Mutating a nanobody against the BRDT bromodomain

The target is the bromodomain of human bromodomain testis-specific protein (BRDT): RLTNQLQYLQKVVLKDLWKHSFSWPFQRPVDAVKLQLPDYYTIIKNPMDLNTIKKRLENKYYAKASECIEDFNTMFSNCYLYNKPGDDIVLMAQALEKLFMQKLSQM

The starting nanobody, numbered sequentially rather than by an antibody scheme: QLQLVESGGGLVQAGGSMRLSCAASGTISSTLMGWHRQAPGKQRELVAKIFRSLTDYDDSVKGRFTISRDNTKNTVYLQMNSLKVEDTAVYYCAAVLDPYKPFDYWGQGTQVTVSS

Here is the predicted structure of the unmutated complex.
Amino acid sequence: RLTNQLQYLQKVVLKDLWKHSFSWPFQRPVDAVKLQLPDYYTIIKNPMDLNTIKKRLENKYYAKASECIEDFNTMFSNCYLYNKPGDDIVLMAQALEKLFMQKLSQM
Amino acid sequence: QLQLVESGGGLVQAGGSMRLSCAASGTISSTLMGWHRQAPGKQRELVAKIFRSLTDYDDSVKGRFTISRDNTKNTVYLQMNSLKVEDTAVYYCAAVLDPYKPFDYWGQGTQVTVSS
């Protein structure tokens, strides 16, 4: 059973992030072979993406909202950790994170 | 107001190649650009998109189509290789100036016809 905060994360936060024009690189797990990123899973120990979060919400994986928020933050932090400031993917993640924090502040 | 003009369409034999161009009236260096297509009787579908150095493609064209741009010419290209009859459509260039909105600037389209 979803709490009110988990319903908000699913129906508002995830929905709005998914619709954002910069969300497409984050809509699937990073494919290190296809993207030619051979060191990705050496550097990133906890891969996360919007589809994994979506499935976890649909399958009631989360007991509380903080667990889901942690997954969103992990997704953004992975991008910043692997890449360099000013990289195009980092600019896209920053825009998504700004929207995420804005929606989260509204509960 | 941004204006987009497509060119380069025409008739091509299956298996052939064609490059479409989209000239923009203003700077597109930090603008999300895309190519869409609409076959007769079908809904318009996104084919490819580009933001800076990042690209994405519909599965039906991956490995055959390449989107690119030349910021000095304010022009976006779609290189189409290994063309199939099912690629026949009107191809539209489009832009998103506000990343919170869908594609909101469109060209007039250019016809691509692939003959067997």
């Amino acid at each position: 059973r979803l709490t009110n905060q988990l319903q908000y994360l699913q129906k508002v936060v995830l929905k709005d992030l998914w619709k954002h024009s910069f969300s497409w690189p984050f809509q699937r797990p990073v494919d290190a072979v296809k993207l030619q990123l051979p060191d990705y899973y050496t550097i990133i120990k906890n891969p996360m993406d919007l589809n994994t979060i979506k499935k976890r919400l649909e399958n009631k994986y989360y007991a509380k909202a903080s667990e889901c928020i942690e997954d969103f933050n992990t997704m953004f932090s992975n991008c910043y950790l692997y890449n360099k400031p000013g990289d195009d993917i980092v600019l896209m993640a920053q825009a998504l994170e700004k929207l995420f924090m804005q929606k989260l502040s509204q509960m | 107001q941004l204006q987009l003009v497509e060119s380069g369409g025409g008739l091509v034999q299956a298996g052939g190649s064609m490059r479409l161009s989209c000239a923009a009236s203003g700077t597109i260096s930090s603008t999300l650009m895309g190519w869409h297509r609409q076959a007769p009787g079908k809904q318009r579908e996104l084919v490819a998109k580009i933001f800076r150095s990042l690209t994405d493609y519909d599965d039906s064209v991956k490995g055959r189509f390449t989107i690119s741009r030349d910021n000095t010419k304010n022009t976006v290209y779609l290189q189409m290789n290994s063309l199939k009859v099912e690629d026949t459509a009107v191809y539209y260039c489009a832009a998103v100036l506000d990343p919170y909105k869908p594609f909101d600037y469109w060209g007039q389209g250019t016809q691509v016809t692939v003959s067997s």

All structures and outcomes here are computed predictions, and none has been checked by experiment.

Does the T55I variant gain or lose affinity for the target? T55 lies in CDR2 of the starting nanobody, our initial reference, whose placement on the target is too uncertain to assign contacts. Neither; predicted affinity is about unchanged. Replacing a hydroxyl with hydrocarbon leaves the placement unsettled, and T55 stays.

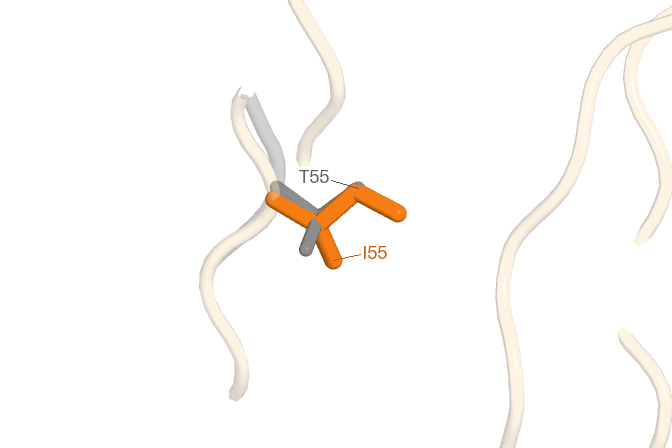
T55I, with the old side chain gray and the new one orange; target residues, blue in close-ups, are too distant to appear here. Only one of the repeated predictions is pictured each time, with dashes for its possible hydrogen bonds; the text counts only contacts that most of the models share.

Is P99Y with Y100L, at two CDR3 positions with no established contacts, an upgrade or a downgrade for binding? A predicted downgrade. The variant has no reliable pose either. Losing proline may loosen the loop, but the two effects cannot be separated, and both mutations are dropped.

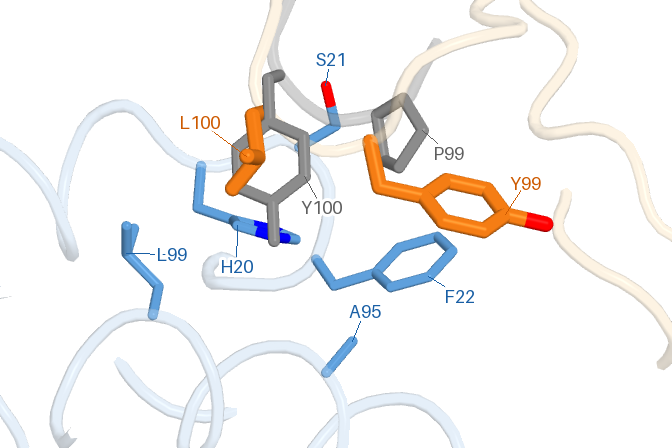
P99Y and Y100L, with target H20, S21, F22, A95 and L99.

How does S53R, which replaces a CDR2 serine whose partners are undefined, change binding? It erodes predicted binding. A long, charged arginine may fit poorly where a small side chain was, though there is no dependable geometry to confirm this. S53 stays.

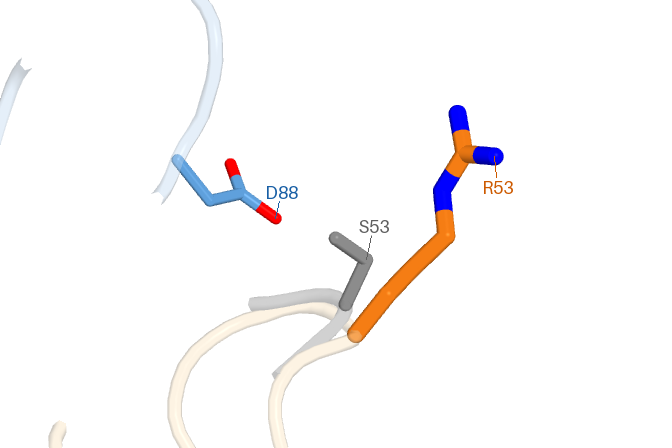
S53R beside target D88.

Does affinity rise or fall with K49W, at another CDR2 position with unresolved contacts? Neither; computed affinity holds roughly level. Exchanging a positive charge for a large aromatic ring does not settle where the nanobody sits, and the reference keeps K49.

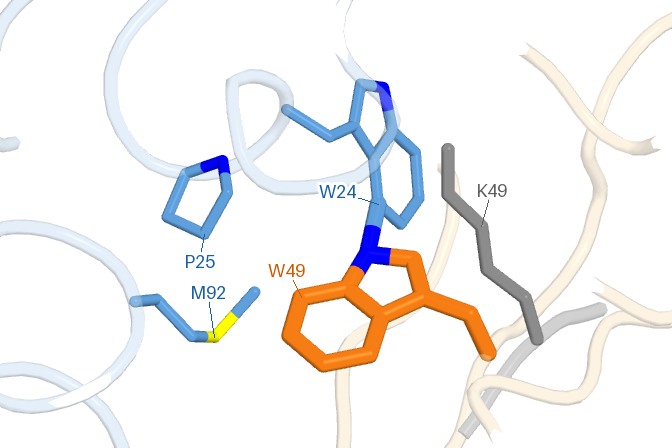
K49W with target W24, P25 and M92.

Is D56S, which removes a CDR2 charge with no known partner, a step up or down? A step down in predicted binding. Simply removing the acid appears not to help, although the uncertain placement offers no structural explanation. Serine is not adopted.

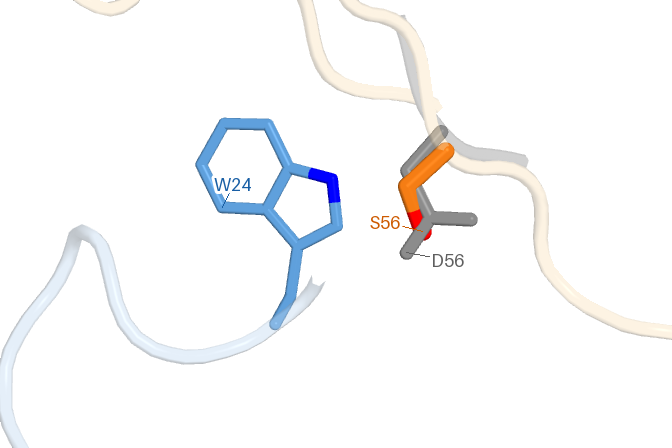
D56S beside target W24.

What does K101R do to binding, at a CDR3 lysine whose contacts cannot be assigned? It leaves predicted binding much as it is. The pose remains unclear, and keeping the positive charge may be why so little changes. The starting design is still the reference.

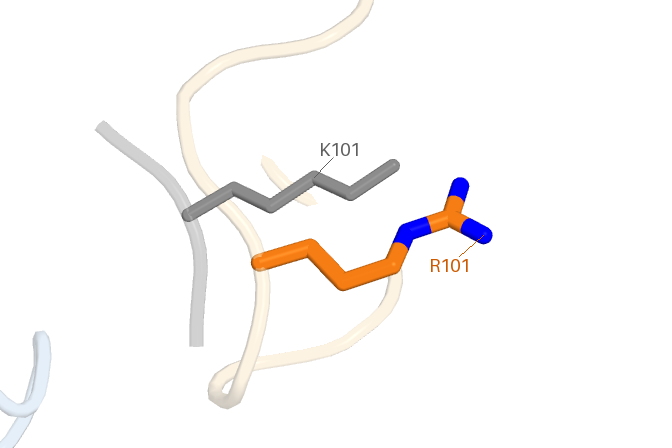
K101R, with no target residue near enough to draw.

Does a variant combining D56Y in CDR2 and Y100E in CDR3 gain or lose affinity? Neither original residue has a defined partner. It gains predicted affinity and becomes the reference. A credible pose emerges, with nanobody Y56 against target W24 and nanobody E100 against target H20. Tyrosine plausibly offers the tryptophan a broad aromatic surface, while glutamate may suit the polar histidine. Either mutation, or both, could be responsible.

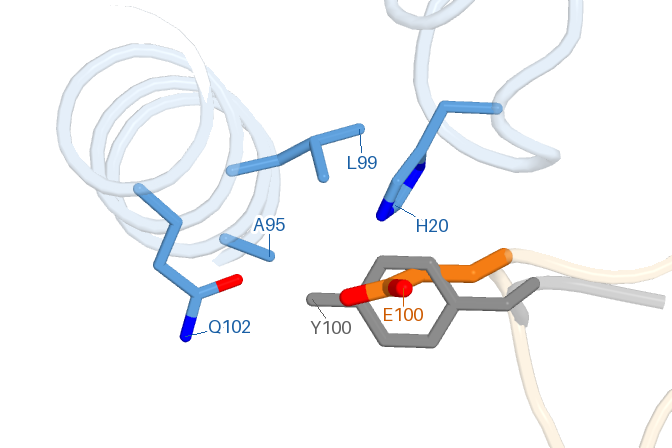
Y100E with target H20, A95, L99 and Q102.

Is L32N with L54V an upgrade or a downgrade? In the reference, CDR1 residue L32 rests against target S21 and W24, and CDR2 residue L54 against target D88, I89 and M92. Neither; predicted binding moves sideways. The pose becomes uncertain, perhaps because a polar asparagine and a shorter valine supply less hydrophobic surface. Both leucines are retained.

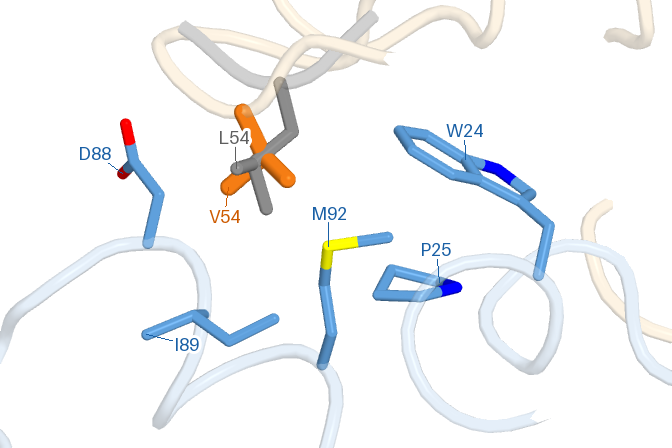
L54V with target W24, P25, D88, I89 and M92.

How do the CDR3 mutations P99E, E100G and P102V together change binding? Nanobody P99 lies against target H20 and F22 and hydrogen-bonds through its backbone to target S21. Its neighbour E100 touches target H20, while nanobody P102 has no consistent partner. They leave computed binding about as it is. The variant cannot be placed reliably, so contacts do not explain why such different side chains are tolerated. The reference stands.

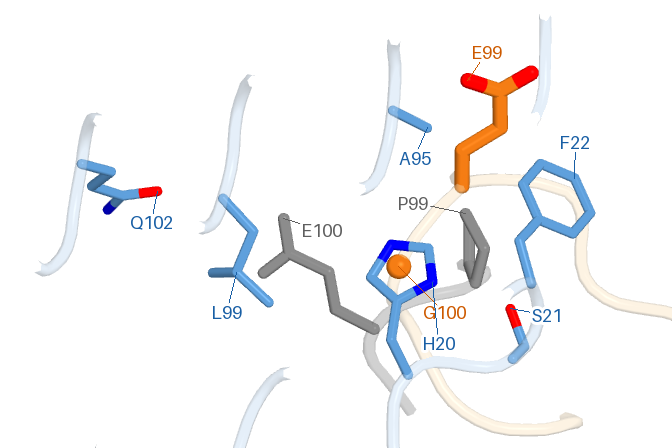
P99E and E100G, with target residues including H20, S21 and F22.

Does E100I, replacing the nanobody glutamate that touches target H20, gain or lose affinity? It loses affinity in the prediction and is set aside. The pose is no longer well defined. A branched hydrophobic residue may suit this spot poorly, but since a variant containing glycine here holds level, the charge is not clearly essential.

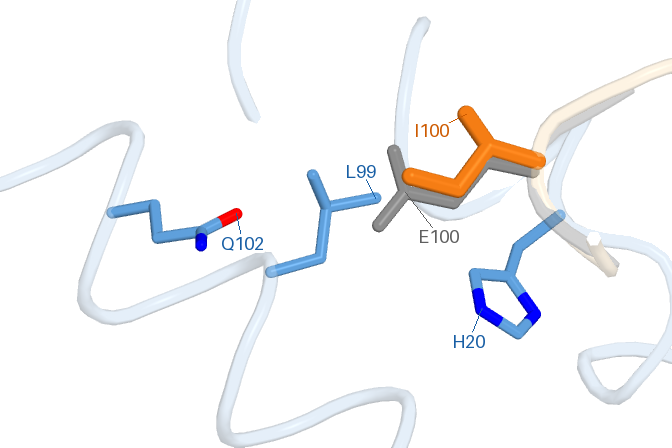
E100I with target H20, L99 and Q102.

Is S53G an upgrade or a downgrade, given that nanobody S53 hydrogen-bonds to target D88 through both backbone and side chain? A downgrade in modelled binding. No trustworthy pose remains. Glycine lacks the hydroxyl and makes the backbone more flexible, either of which could undermine the pairing with the aspartate. S53 is kept.

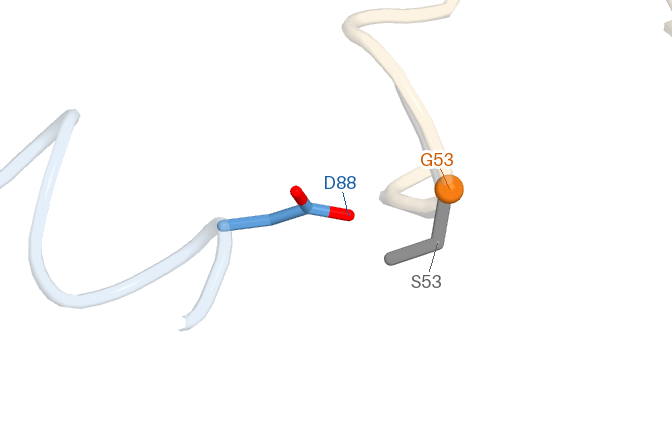
S53G beside target D88.

What happens to binding with S53T and P99E, replacing the serine bonded to target D88 and the proline that meets target H20, S21 and F22? Predicted binding erodes, and neither mutation is kept. The new contacts are uncertain. Threonine preserves a hydroxyl but adds a methyl, while glutamate removes proline's backbone constraint, so either could carry the cost.

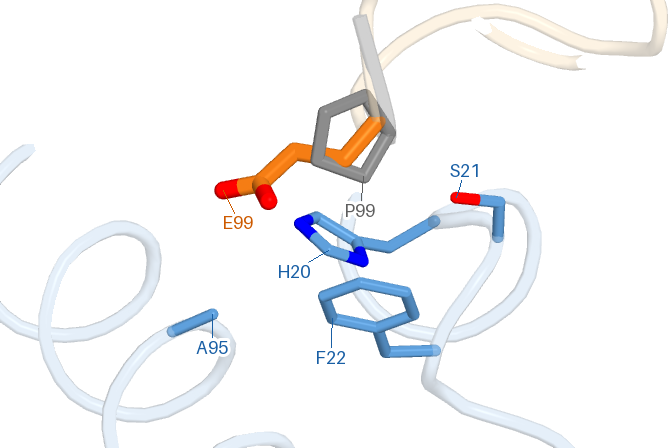
P99E with target H20, S21, F22 and A95.

Does affinity rise or fall with P102G, at a CDR3 proline that makes no lasting target contact? Predicted affinity rises, and this variant becomes the reference. Nanobody G102 only grazes target S21. Meanwhile, nanobody T55 loses a backbone hydrogen bond to target W24, and nanobody E100 loses its packing against target H20. These contacts do not explain the gain; glycine may let the loop adopt a less strained shape.

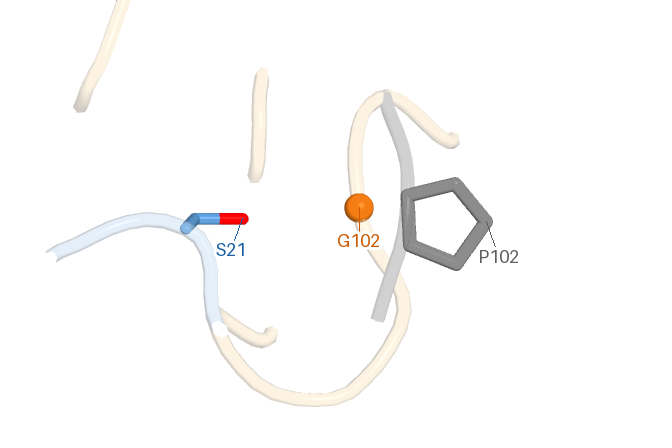
P102G beside target S21.

Is the combination of T31Y in CDR1 with D98N and K101Y in CDR3 a step up or down? None of the three old residues touches the target consistently. A step up in predicted binding, and all three mutations join the reference.

Of the new residues, only Y101 engages the target, lying against its K19 and H20. Elsewhere, nanobody K49 gains a hydrogen bond to the backbone of target S21, nanobody F51 meets target L91, and nanobody T55 recovers its bond to target W24. Target S21 loses its packing with nanobody L32 and its hydrogen bonds with nanobody P99. An aromatic ring against the histidine and the lysine's hydrocarbon stem is a plausible source of the gain, but no variant isolates K101Y.

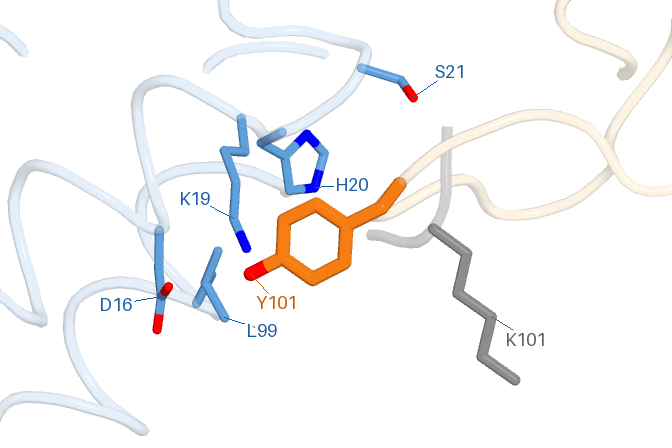
K101Y with target D16, K19, H20, S21 and L99.

How does S30N, at a CDR1 serine with no regular target partner, change binding? It boosts predicted binding and is carried into the reference. The asparagine has no regular partner either, so direct contacts do not account for the result. An effect on loop shape is possible.

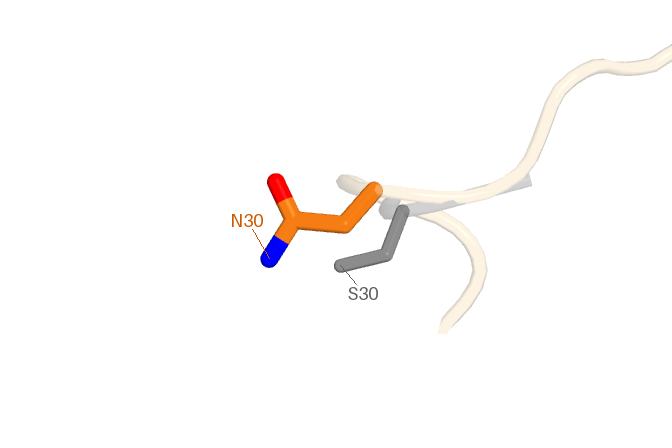
S30N, with no target residue within drawing range.

Does a variant with S53T, Y56D and P99E gain or lose affinity? In the reference, the serine bonds to target D88 and the tyrosine rests on target W24. The proline now sits against target S21 and F22, with its backbone bonded to target H20. The variant loses a great deal of predicted affinity and is discarded.

Nanobody T53 preserves the bonds to target D88. Nanobody D56 still touches target W24 and adds a salt bridge to target R28, while nanobody E99 touches and hydrogen-bonds to target H20. However, nanobody L32 trades target F22 and W24 for S21, nanobody K49 loses its bond to target S21, and nanobody K62 approaches the similarly charged target K34. Reduced packing around the target's aromatic residues may outweigh the new salt bridge, though no single mutation can be blamed.

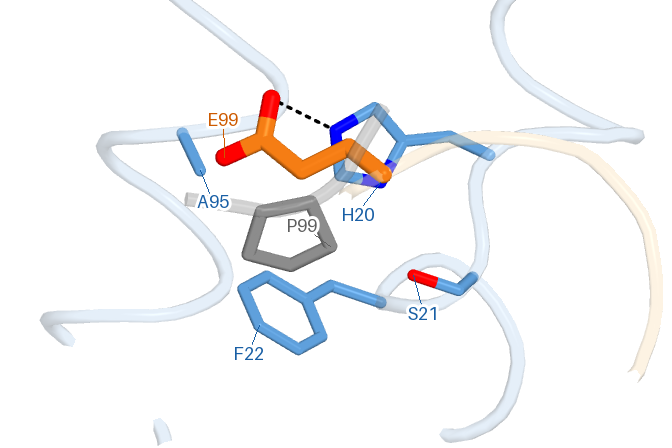
P99E, shown with target H20, S21, F22 and A95.

Is P99N alone an upgrade or a downgrade, replacing that same proline beside target H20, S21 and F22? A large predicted downgrade, so P99 stays. Nanobody N99 bonds through its backbone to target S21 but lacks proline's packing. The nanobody also loses the hydrogen bonds from K49 and T55 and the contact from F51 to target L91, while its K62 and E100 approach like charges at target K34 and D16, respectively. In this reference, proline probably both covers target F22 and helps align the wider interface.

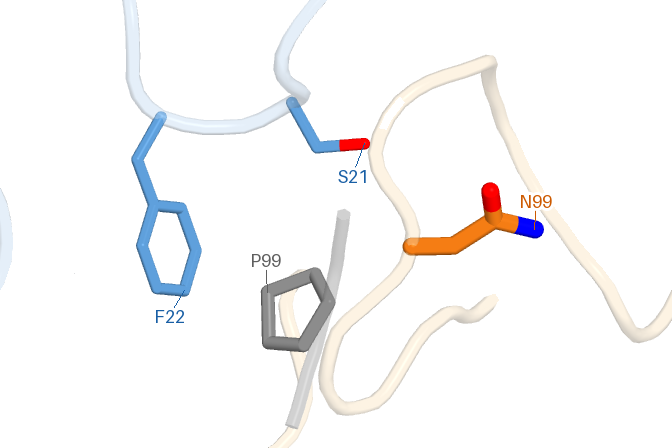
P99N with target S21 and F22.

What do E100Y and Y101R together do to binding? Nanobody E100 now touches target H20 and bonds through its backbone to target S21, while nanobody Y101 lies against target D16, K19 and H20. They erode predicted binding severely, and the reference is unchanged. The variant has no dependable pose. Arginine might be repelled by target K19, and tyrosine might crowd target H20, but the effects are not separated.

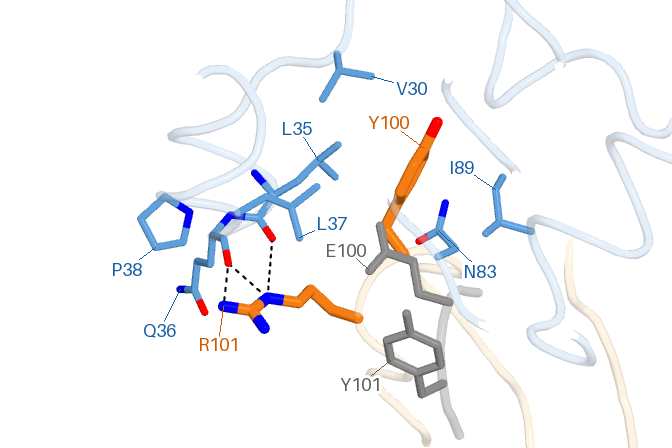
E100Y and Y101R, with the old binder overlaid on the new pose and target V30, L35, Q36, L37, P38, N83 and I89 drawn.

The best design overall carries S30N, T31Y, D56Y, D98N, Y100E, K101Y and P102G: QLQLVESGGGLVQAGGSMRLSCAASGTISNYLMGWHRQAPGKQRELVAKIFRSLTYYDDSVKGRFTISRDNTKNTVYLQMNSLKVEDTAVYYCAAVLNPEYGFDYWGQGTQVTVSS

Its predicted binding is far better than that of the starting nanobody, and its modelled interface is moderately confident.

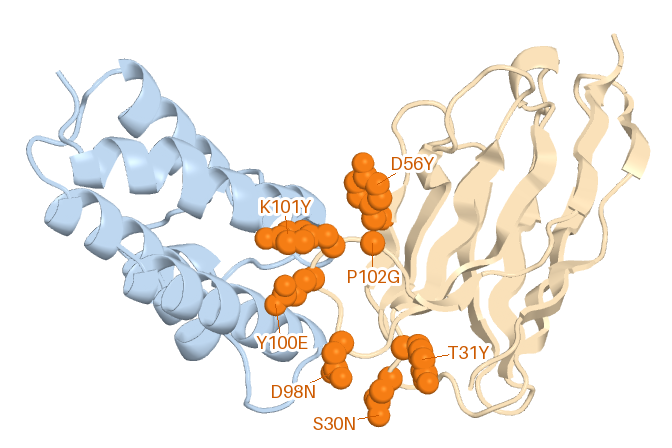
The whole final complex, with the target pale blue, the binder pale orange and side chains that differ from the start as orange spheres.

What does this target want from a binder? The predictions favor aromatic and hydrophobic cover for target F22 and W24 and the helical residues I89, L91 and M92. The nanobody supplies it with L32, F51, L54 and Y56, although replacing both leucines makes little difference in an earlier reference. Target D88 takes polar partners: a salt bridge from nanobody R52 and hydrogen bonds from the small hydroxyl-bearing S53. Nanobody K49 and the T55 backbone add hydrogen bonds to target S21 and W24, respectively. The roles of nanobody F51 and R52 rest on contacts alone, since neither is mutated.

Along target K19 to F22, the predictions favor a CDR3 with proline at 99, glutamate at 100 and tyrosine at 101. Glycine at nanobody position 102 and asparagine at 30 each help with little or no direct contact.

In the nanobody, the predictions argue against glycine or arginine at 53, serine at 56, isoleucine at 100, and E100Y paired with Y101R. They also disfavor replacing P99, especially in the final design, although one earlier variant that also changes positions 100 and 102 tolerates its loss.